User: A phenylalanine on a loop of this target, cytidine deaminase from Gammaproteobacteria, has several binder side chains gathered around it. How is the rest of the interface built?

Target: VRTQSGKILTSVAPDVKNDALSLCMEVGAYLEAHKLNEVVTHSLCICREDEHGEFLVLSPCGICQERLVHWGGDVRAAISTEKNELVCKTLRELMPHHWSIVNGKAL

Starting minibinder: AAPVPDAVGRAVARVIDRYLAQDPNPVIPGSEINRAIDRQIERLRREAQRSPRLRRQFRRQLRQLRRLAIALTPA

Predicted starting complex, target first:
């Protein structure tokens, strides 16, 4: 059974000559979701040192957590753990004190 | 011939779907994720042996595959 049997969107971090142009690996997939008018329900980032290494699960950075807010506090993001297990937390769990709460609604 | 990031992403998504079918908040061992990735890479490696051009393209994509994001959307 699929979580949402919808689309699977992938992206990679761009290679850049100037670090100021660096983008998180998620940005391409999120922009594609916007272009396709799709709702992101789960986001996973994995990273390895080189082609011989194992992939590690990375928590989204703060900027990408804010990008995911567009799809709501129930979006699930995979987080880093000491055992490198794939475990997801909701955005609400990651940002329990998000500033939007002043508008009368938690994430 | 799907690009390597797409094929790897789908392999990971299949593992996630299998666990989600049993538990909406699963804990998936990293070894399960990496095993699925390794199996998919080996399939793509075998497919790339058909020509020198496909082999070069595969090796480039494999070396560049270091940071991969996977987003799931509803049906």
């Amino acid at each position: 059974v699929r979580t949402q049997s919808g689309k699977i969107l992938t992206s990679v971090a761009p290679d850049v000559k100037n670090d100021a142009l660096s983008l998180c690996m998620e940005v391409g997939a999120y922009l594609e979701a916007h272009k396709l008018n799709e709702v992101v329900t789960h986001s996973l980032c994995i990273c390895r040192e080189d082609e011989h290494g194992e992939f590690l699960v990375l928590s989204p950075c703060g900027i990408c957590q804010e990008r995911l807010v567009h799809w709501g506090g129930d979006v699930r993001a995979a987080i880093s753990t000491e055992k490198n297990e794939l475990v997801c937390k909701t955005l609400r769990e990651l940002m329990p004190h998000h500033w939007s709460i002043v508008n009368g609604k938690a994430l | 011939a799907a690009p390597v990031p797409d094929a790897v992403g789908r392999a990971v998504a299949r593992v996630i779907d299998r666990y989600l079918a049993q538990d909406p908040n699963p804990v998936i061992p990293g070894s399960e994720i990496n095993r699925a990735i390794d199996r998919q890479i080996e399939r793509l490696r075998r497919e790339a042996q058909r020509s020198p051009r496909l082999r070069r393209q595969f090796r480039r994509q494999l070396r560049q595959l270091r940071r991969l994001a996977i987003a799931l959307t509803p049906a």

Model: That residue is target F55, met by the binder's second and third helices. Binder residues 67 to 73 form a strand that hydrogen bonds to target strands on both sides, while the first helix and the following loop reach target I8 and L86. All structures and binding effects here are computed predictions rather than measurements. Each step edits the incumbent, the best binder so far.

User: What does V12L do in the binder's first helix?

Model: Binder V12 grazes target L44. With leucine, predicted affinity falls. It only brushes target L44 and I46, and although contacts form elsewhere, binder L62 and L65 lose their backbone hydrogen bonds to target R48. The extra bulk may shift the helices.

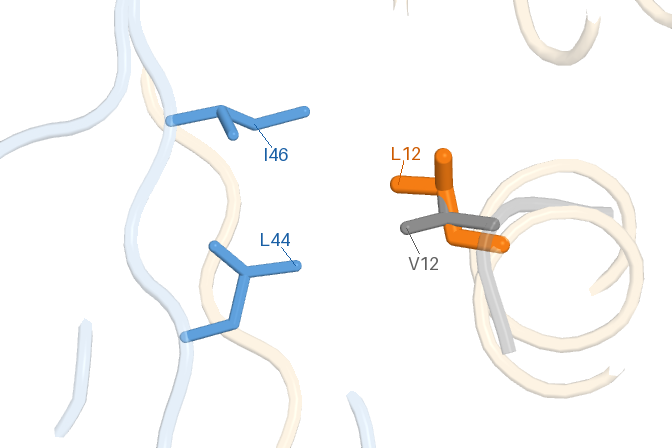
V12L near target L44 and I46, with the old side chain gray, the new one orange and target residues blue. Only one of the repeated predictions is pictured each time, with dashes for its possible hydrogen bonds; the description keeps to bonds found in a majority of the models.

User: And I37L, in the second helix?

Model: I37 rests against target F55. The edit is predicted to destabilize the complex. Leucine keeps F55 and adds target I46, but binder L65 loses its hydrogen bond to target R48. Different branching may disturb neighboring packing.

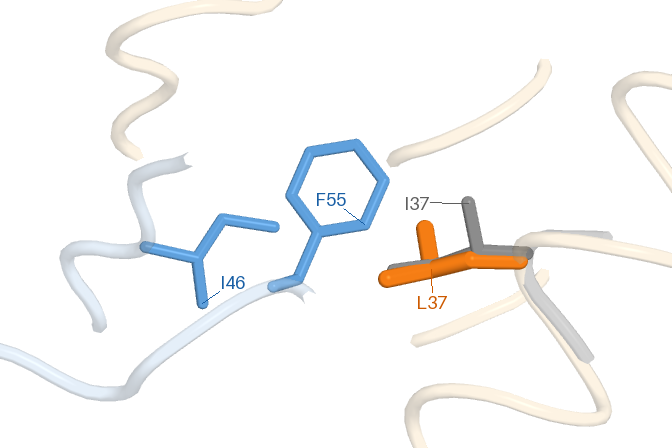
I37L beside target I46 and F55.

User: What about N25Q, in the loop after the first helix?

Model: N25 hydrogen bonds to target R76. Predicted affinity holds about level, so the incumbent stays. Glutamine finds no steady partner, while binder L20 gains contact with target H42. The R76 bond seems dispensable, or its loss is offset.

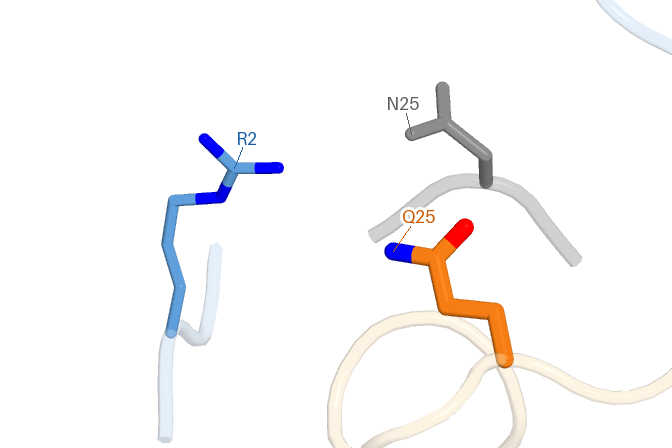
N25Q with target R2, the old binder laid onto the new pose.

User: How does L62P fare in the third helix?

Model: The L62 backbone hydrogen bonds to target R48. Predicted affinity falls with proline, which merely skims target E51. Binder L65 also loses its hold on target R48 and F55. Proline lacks an amide hydrogen and probably distorts this end of the helix.

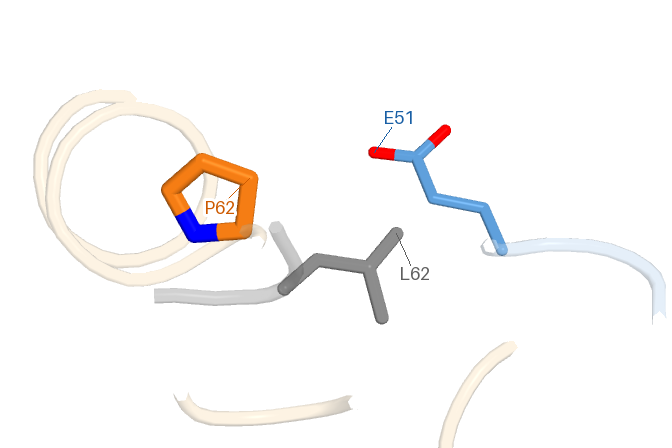
L62P near target E51, the old binder overlaid on the new pose.

User: What happens with N34L, in the second helix?

Model: N34 lies against target E54 and F55 and hydrogen bonds to the F55 backbone. The complex is predicted to be about as stable, and the edit is not kept. Leucine touches both residues without that bond, and binder G30 loses its bond to target N84. Nonpolar packing may compensate.

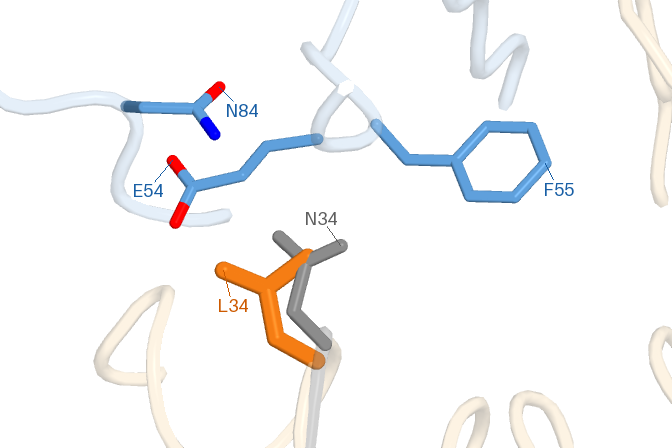
N34L among target E54, F55 and N84.

User: And L72F, on the strand?

Model: L72 packs against target I8 and H42, with backbone bonds to target T41 and H42. This edit is predicted to stabilize the complex and enters the incumbent. Phenylalanine has the same partners, so the contacts do not explain the gain, though a ring may fill the space more fully.

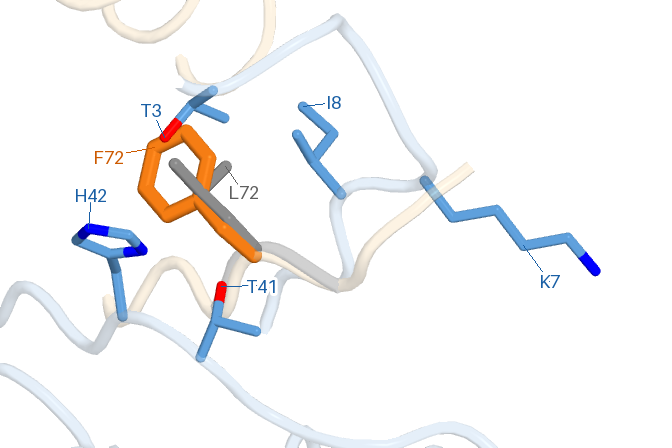
L72F with target T3, K7, I8, T41 and H42.

User: What does A69S do on that strand?

Model: A69 pairs its backbone with target S11 and nestles against target M25 and E26. Predicted affinity falls. Serine keeps those contacts, while binder P5 slips off target V12. A hydroxyl may be costly to bury where a methyl group suffices.

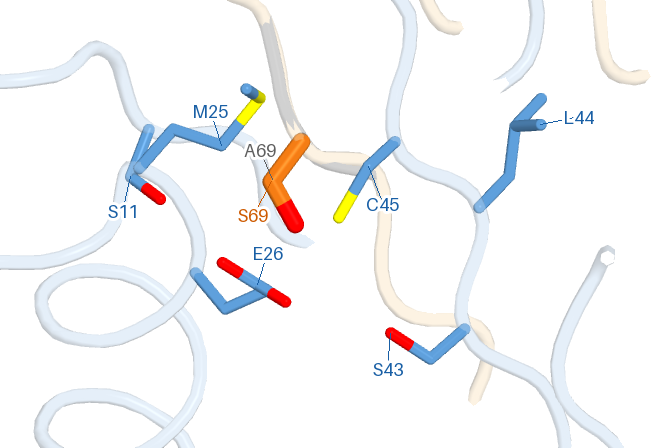
A69S with target S11, M25, E26, S43, L44 and C45.

User: How about P29F, just before the second helix?

Model: P29 makes only glancing contact with target N84 and E85. The swap is predicted to destabilize the complex. Phenylalanine touches them just as lightly, so the contacts offer no explanation. Proline's rigidity may help shape the loop.

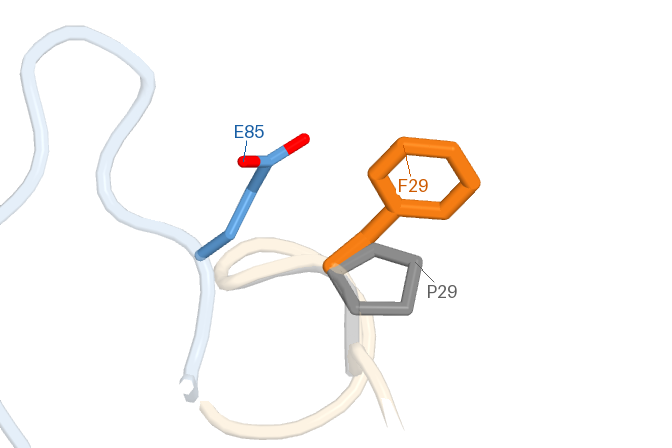
P29F beside target E85.

User: And P5T, in the first helix?

Model: P5 sits against target V12. With threonine, predicted affinity falls. The new residue only grazes target T10 and V12, suggesting that proline's nonpolar ring fits this patch more snugly.

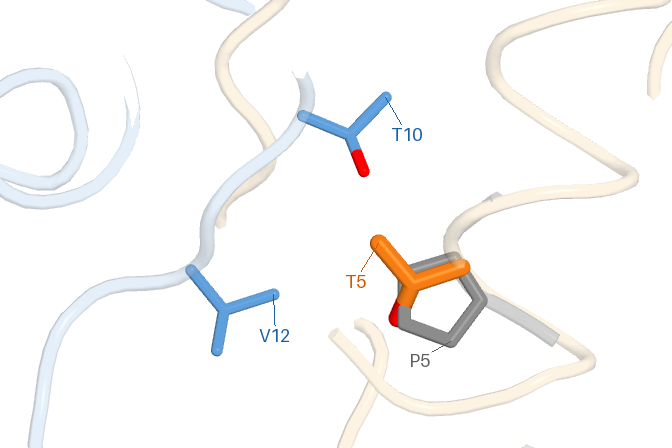
P5T near target T10 and V12.

User: What comes of A71V, on the strand?

Model: A71 pairs its backbone with target L9 and touches target V40. Predicted affinity rises, and V71 joins F72 in the incumbent. Valine keeps both contacts and reaches A29 and Y30 on a target helix. It probably fills spare hydrophobic space, outweighing the contact lost between binder A13 and target I8.

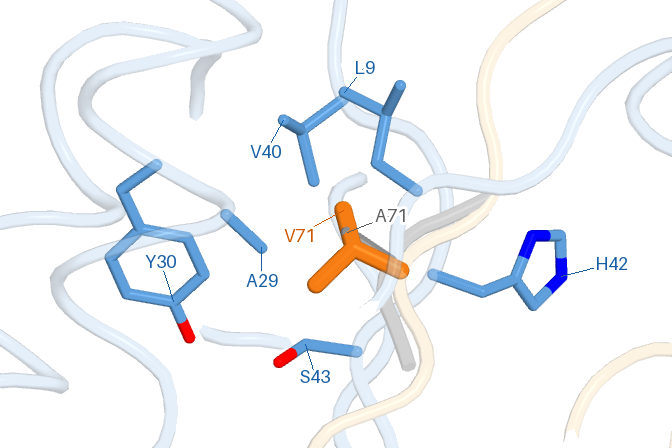
A71V with target L9, A29, Y30, V40, H42 and S43.

User: What about N34F?

Model: N34 still meets target E54 and F55 and bonds to the F55 backbone. Predicted affinity falls sharply. The ring lies against target F55, V57 and N84, giving up that bond, and backbone bonds to target N84 and R48 vanish despite new contacts elsewhere. Leucine shed the F55 and N84 bonds harmlessly, so the ring's bulk is the likelier problem.

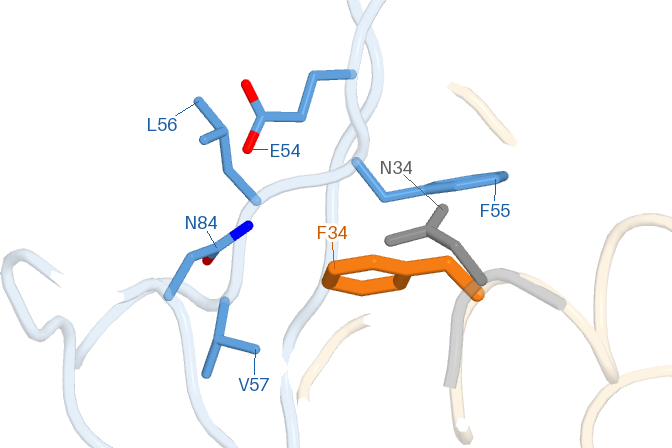
N34F with target E54, F55, L56, V57 and N84.

User: What does F72L do, now that V71 is present?

Model: F72 touches target S5, I8 and H42, with backbone bonds to target T41 and H42. Predicted affinity is essentially unchanged, and F72 stays. Leucine keeps all but S5, while binder V71 gains target L9. The ring's earlier advantage may depend on its neighbors.

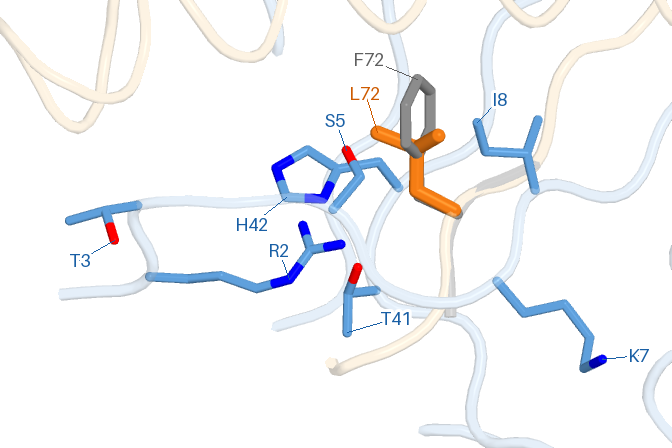
F72L with target R2, T3, S5, K7, I8, T41 and H42.

User: And G30A in the second helix, together with L68I on the strand?

Model: G30 shares a backbone bond with target N84, and L68 both touches and pairs with target I46. Together the edits are predicted to destabilize the complex greatly. Alanine touches N84 without the bond, while isoleucine keeps I46 and adds target V12. Branching next to the backbone may crowd the strand, but neither edit can be blamed alone.

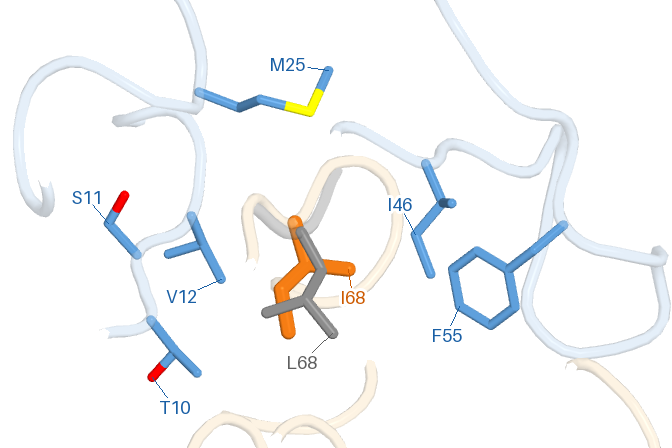
L68I with target T10, S11, V12, M25, I46 and F55.

User: How about L20R in the first helix, with G30M?

Model: L20 brushes target Q4, and G30 has its backbone bond to target N84. Predicted affinity rises, and both edits enter the incumbent. Arginine only skims target H42, whereas methionine trades the bond for packing across target F55, V57, N84 and E85. Binder L62 loses its bond to target R48. Methionine's flexible, nonpolar reach is a plausible cause of the gain, though this step does not isolate it.

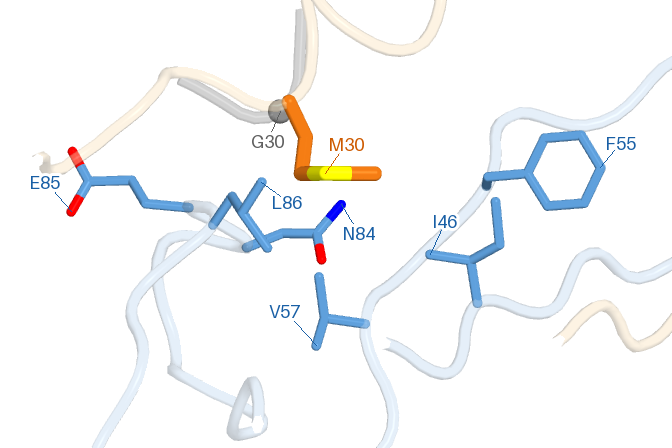
G30M with target I46, F55, V57, N84, E85 and L86.

User: What does I37M do?

Model: I37 still leans on target F55. Predicted affinity hardly moves, so isoleucine remains. Methionine touches target F55 and I46, but binder L68 loses packing on I46 and binder N34 on target E54. Contacts appear to be redistributed, and as with leucine, reaching I46 brings no net benefit.

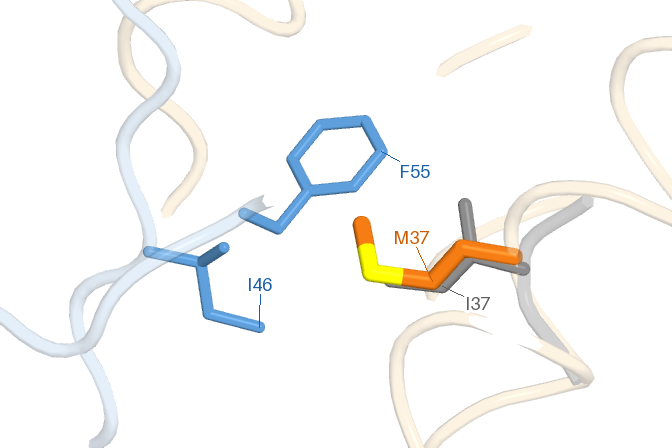
I37M beside target I46 and F55.

User: And binder V12S with the loop edit P26L?

Model: V12 lightly touches target L44, as P26 does target L86. A large fall in predicted affinity follows. Neither new residue holds a steady target contact, and binder N25, V27 and I33 lose target R76, V87 and L86, respectively. The old residues may support the binder's own fold, but their effects cannot be separated.

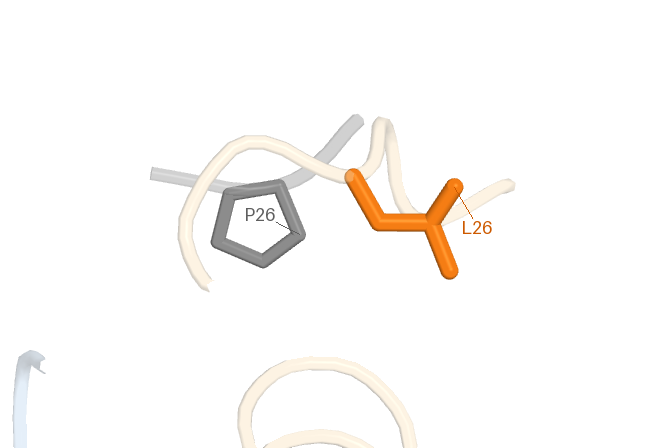
P26L, the old binder laid onto the new pose, with no target residue close enough to draw.

User: What about I33R in the second helix, with L68K?

Model: I33 packs against target L86, and L68 touches and pairs with target I46. The pair is predicted to destabilize the complex severely. The resulting pose is too uncertain to assign contacts. Placing charges at two hydrophobic spots is a likely cause, with each edit's share unknown.

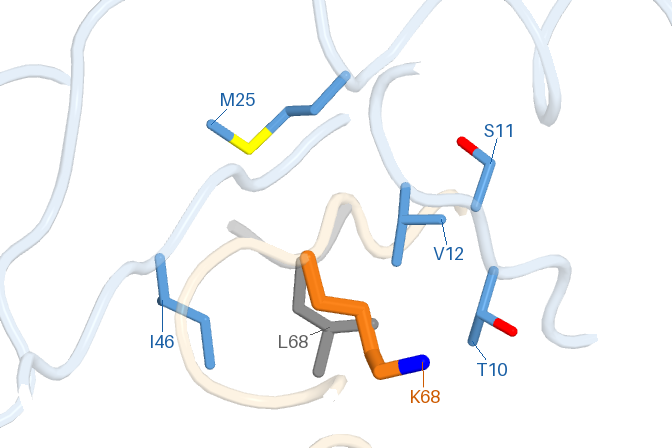
L68K with target T10, S11, V12, M25 and I46.

User: Which design comes out best overall?

Model: The incumbent carrying L20R, G30M, A71V and L72F. Its predicted affinity is far above that of the start, and its interface is modelled with confidence.

Its sequence: AAPVPDAVGRAVARVIDRYRAQDPNPVIPMSEINRAIDRQIERLRREAQRSPRLRRQFRRQLRQLRRLAIVFTPA

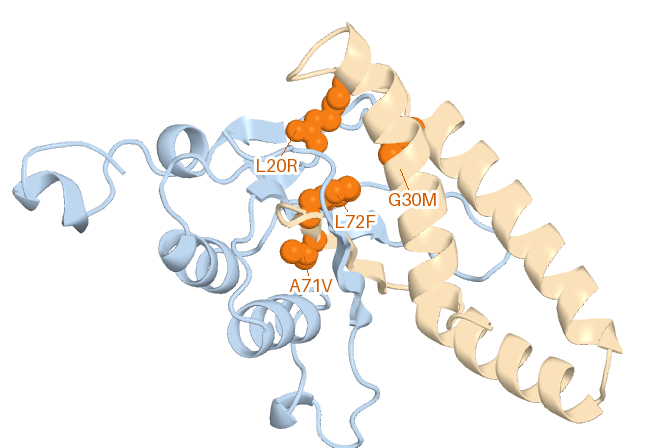
The whole final complex, target pale blue and binder pale orange, with side chains that differ from the start as orange spheres.

User: What does this target want from a binder?

Model: The predictions favor a strand at binder positions 67 to 73 that pairs with the target backbone along both edges and carries well-fitted nonpolar side chains. That means leucine at 68, alanine over serine at 69, isoleucine at 70, and valine at 71 to reach target A29 and Y30. With that valine present, phenylalanine or leucine serves at 72.

Around target F55, they favor binder methionine at 30, seen only alongside R20, with asparagine or leucine at 34 and isoleucine or methionine at 37. Binder I16 and I33 give hydrophobic cover to target L86, and binder P5 suits target V12.

They disfavor phenylalanine at binder position 29 or 34, leucine at 12 or 37, proline at 62, and the pairs G30A with L68I, V12S with P26L, and I33R with L68K. Residues that scarcely meet the target can still matter, and an added contact seems to help only when the surrounding structure can accommodate it.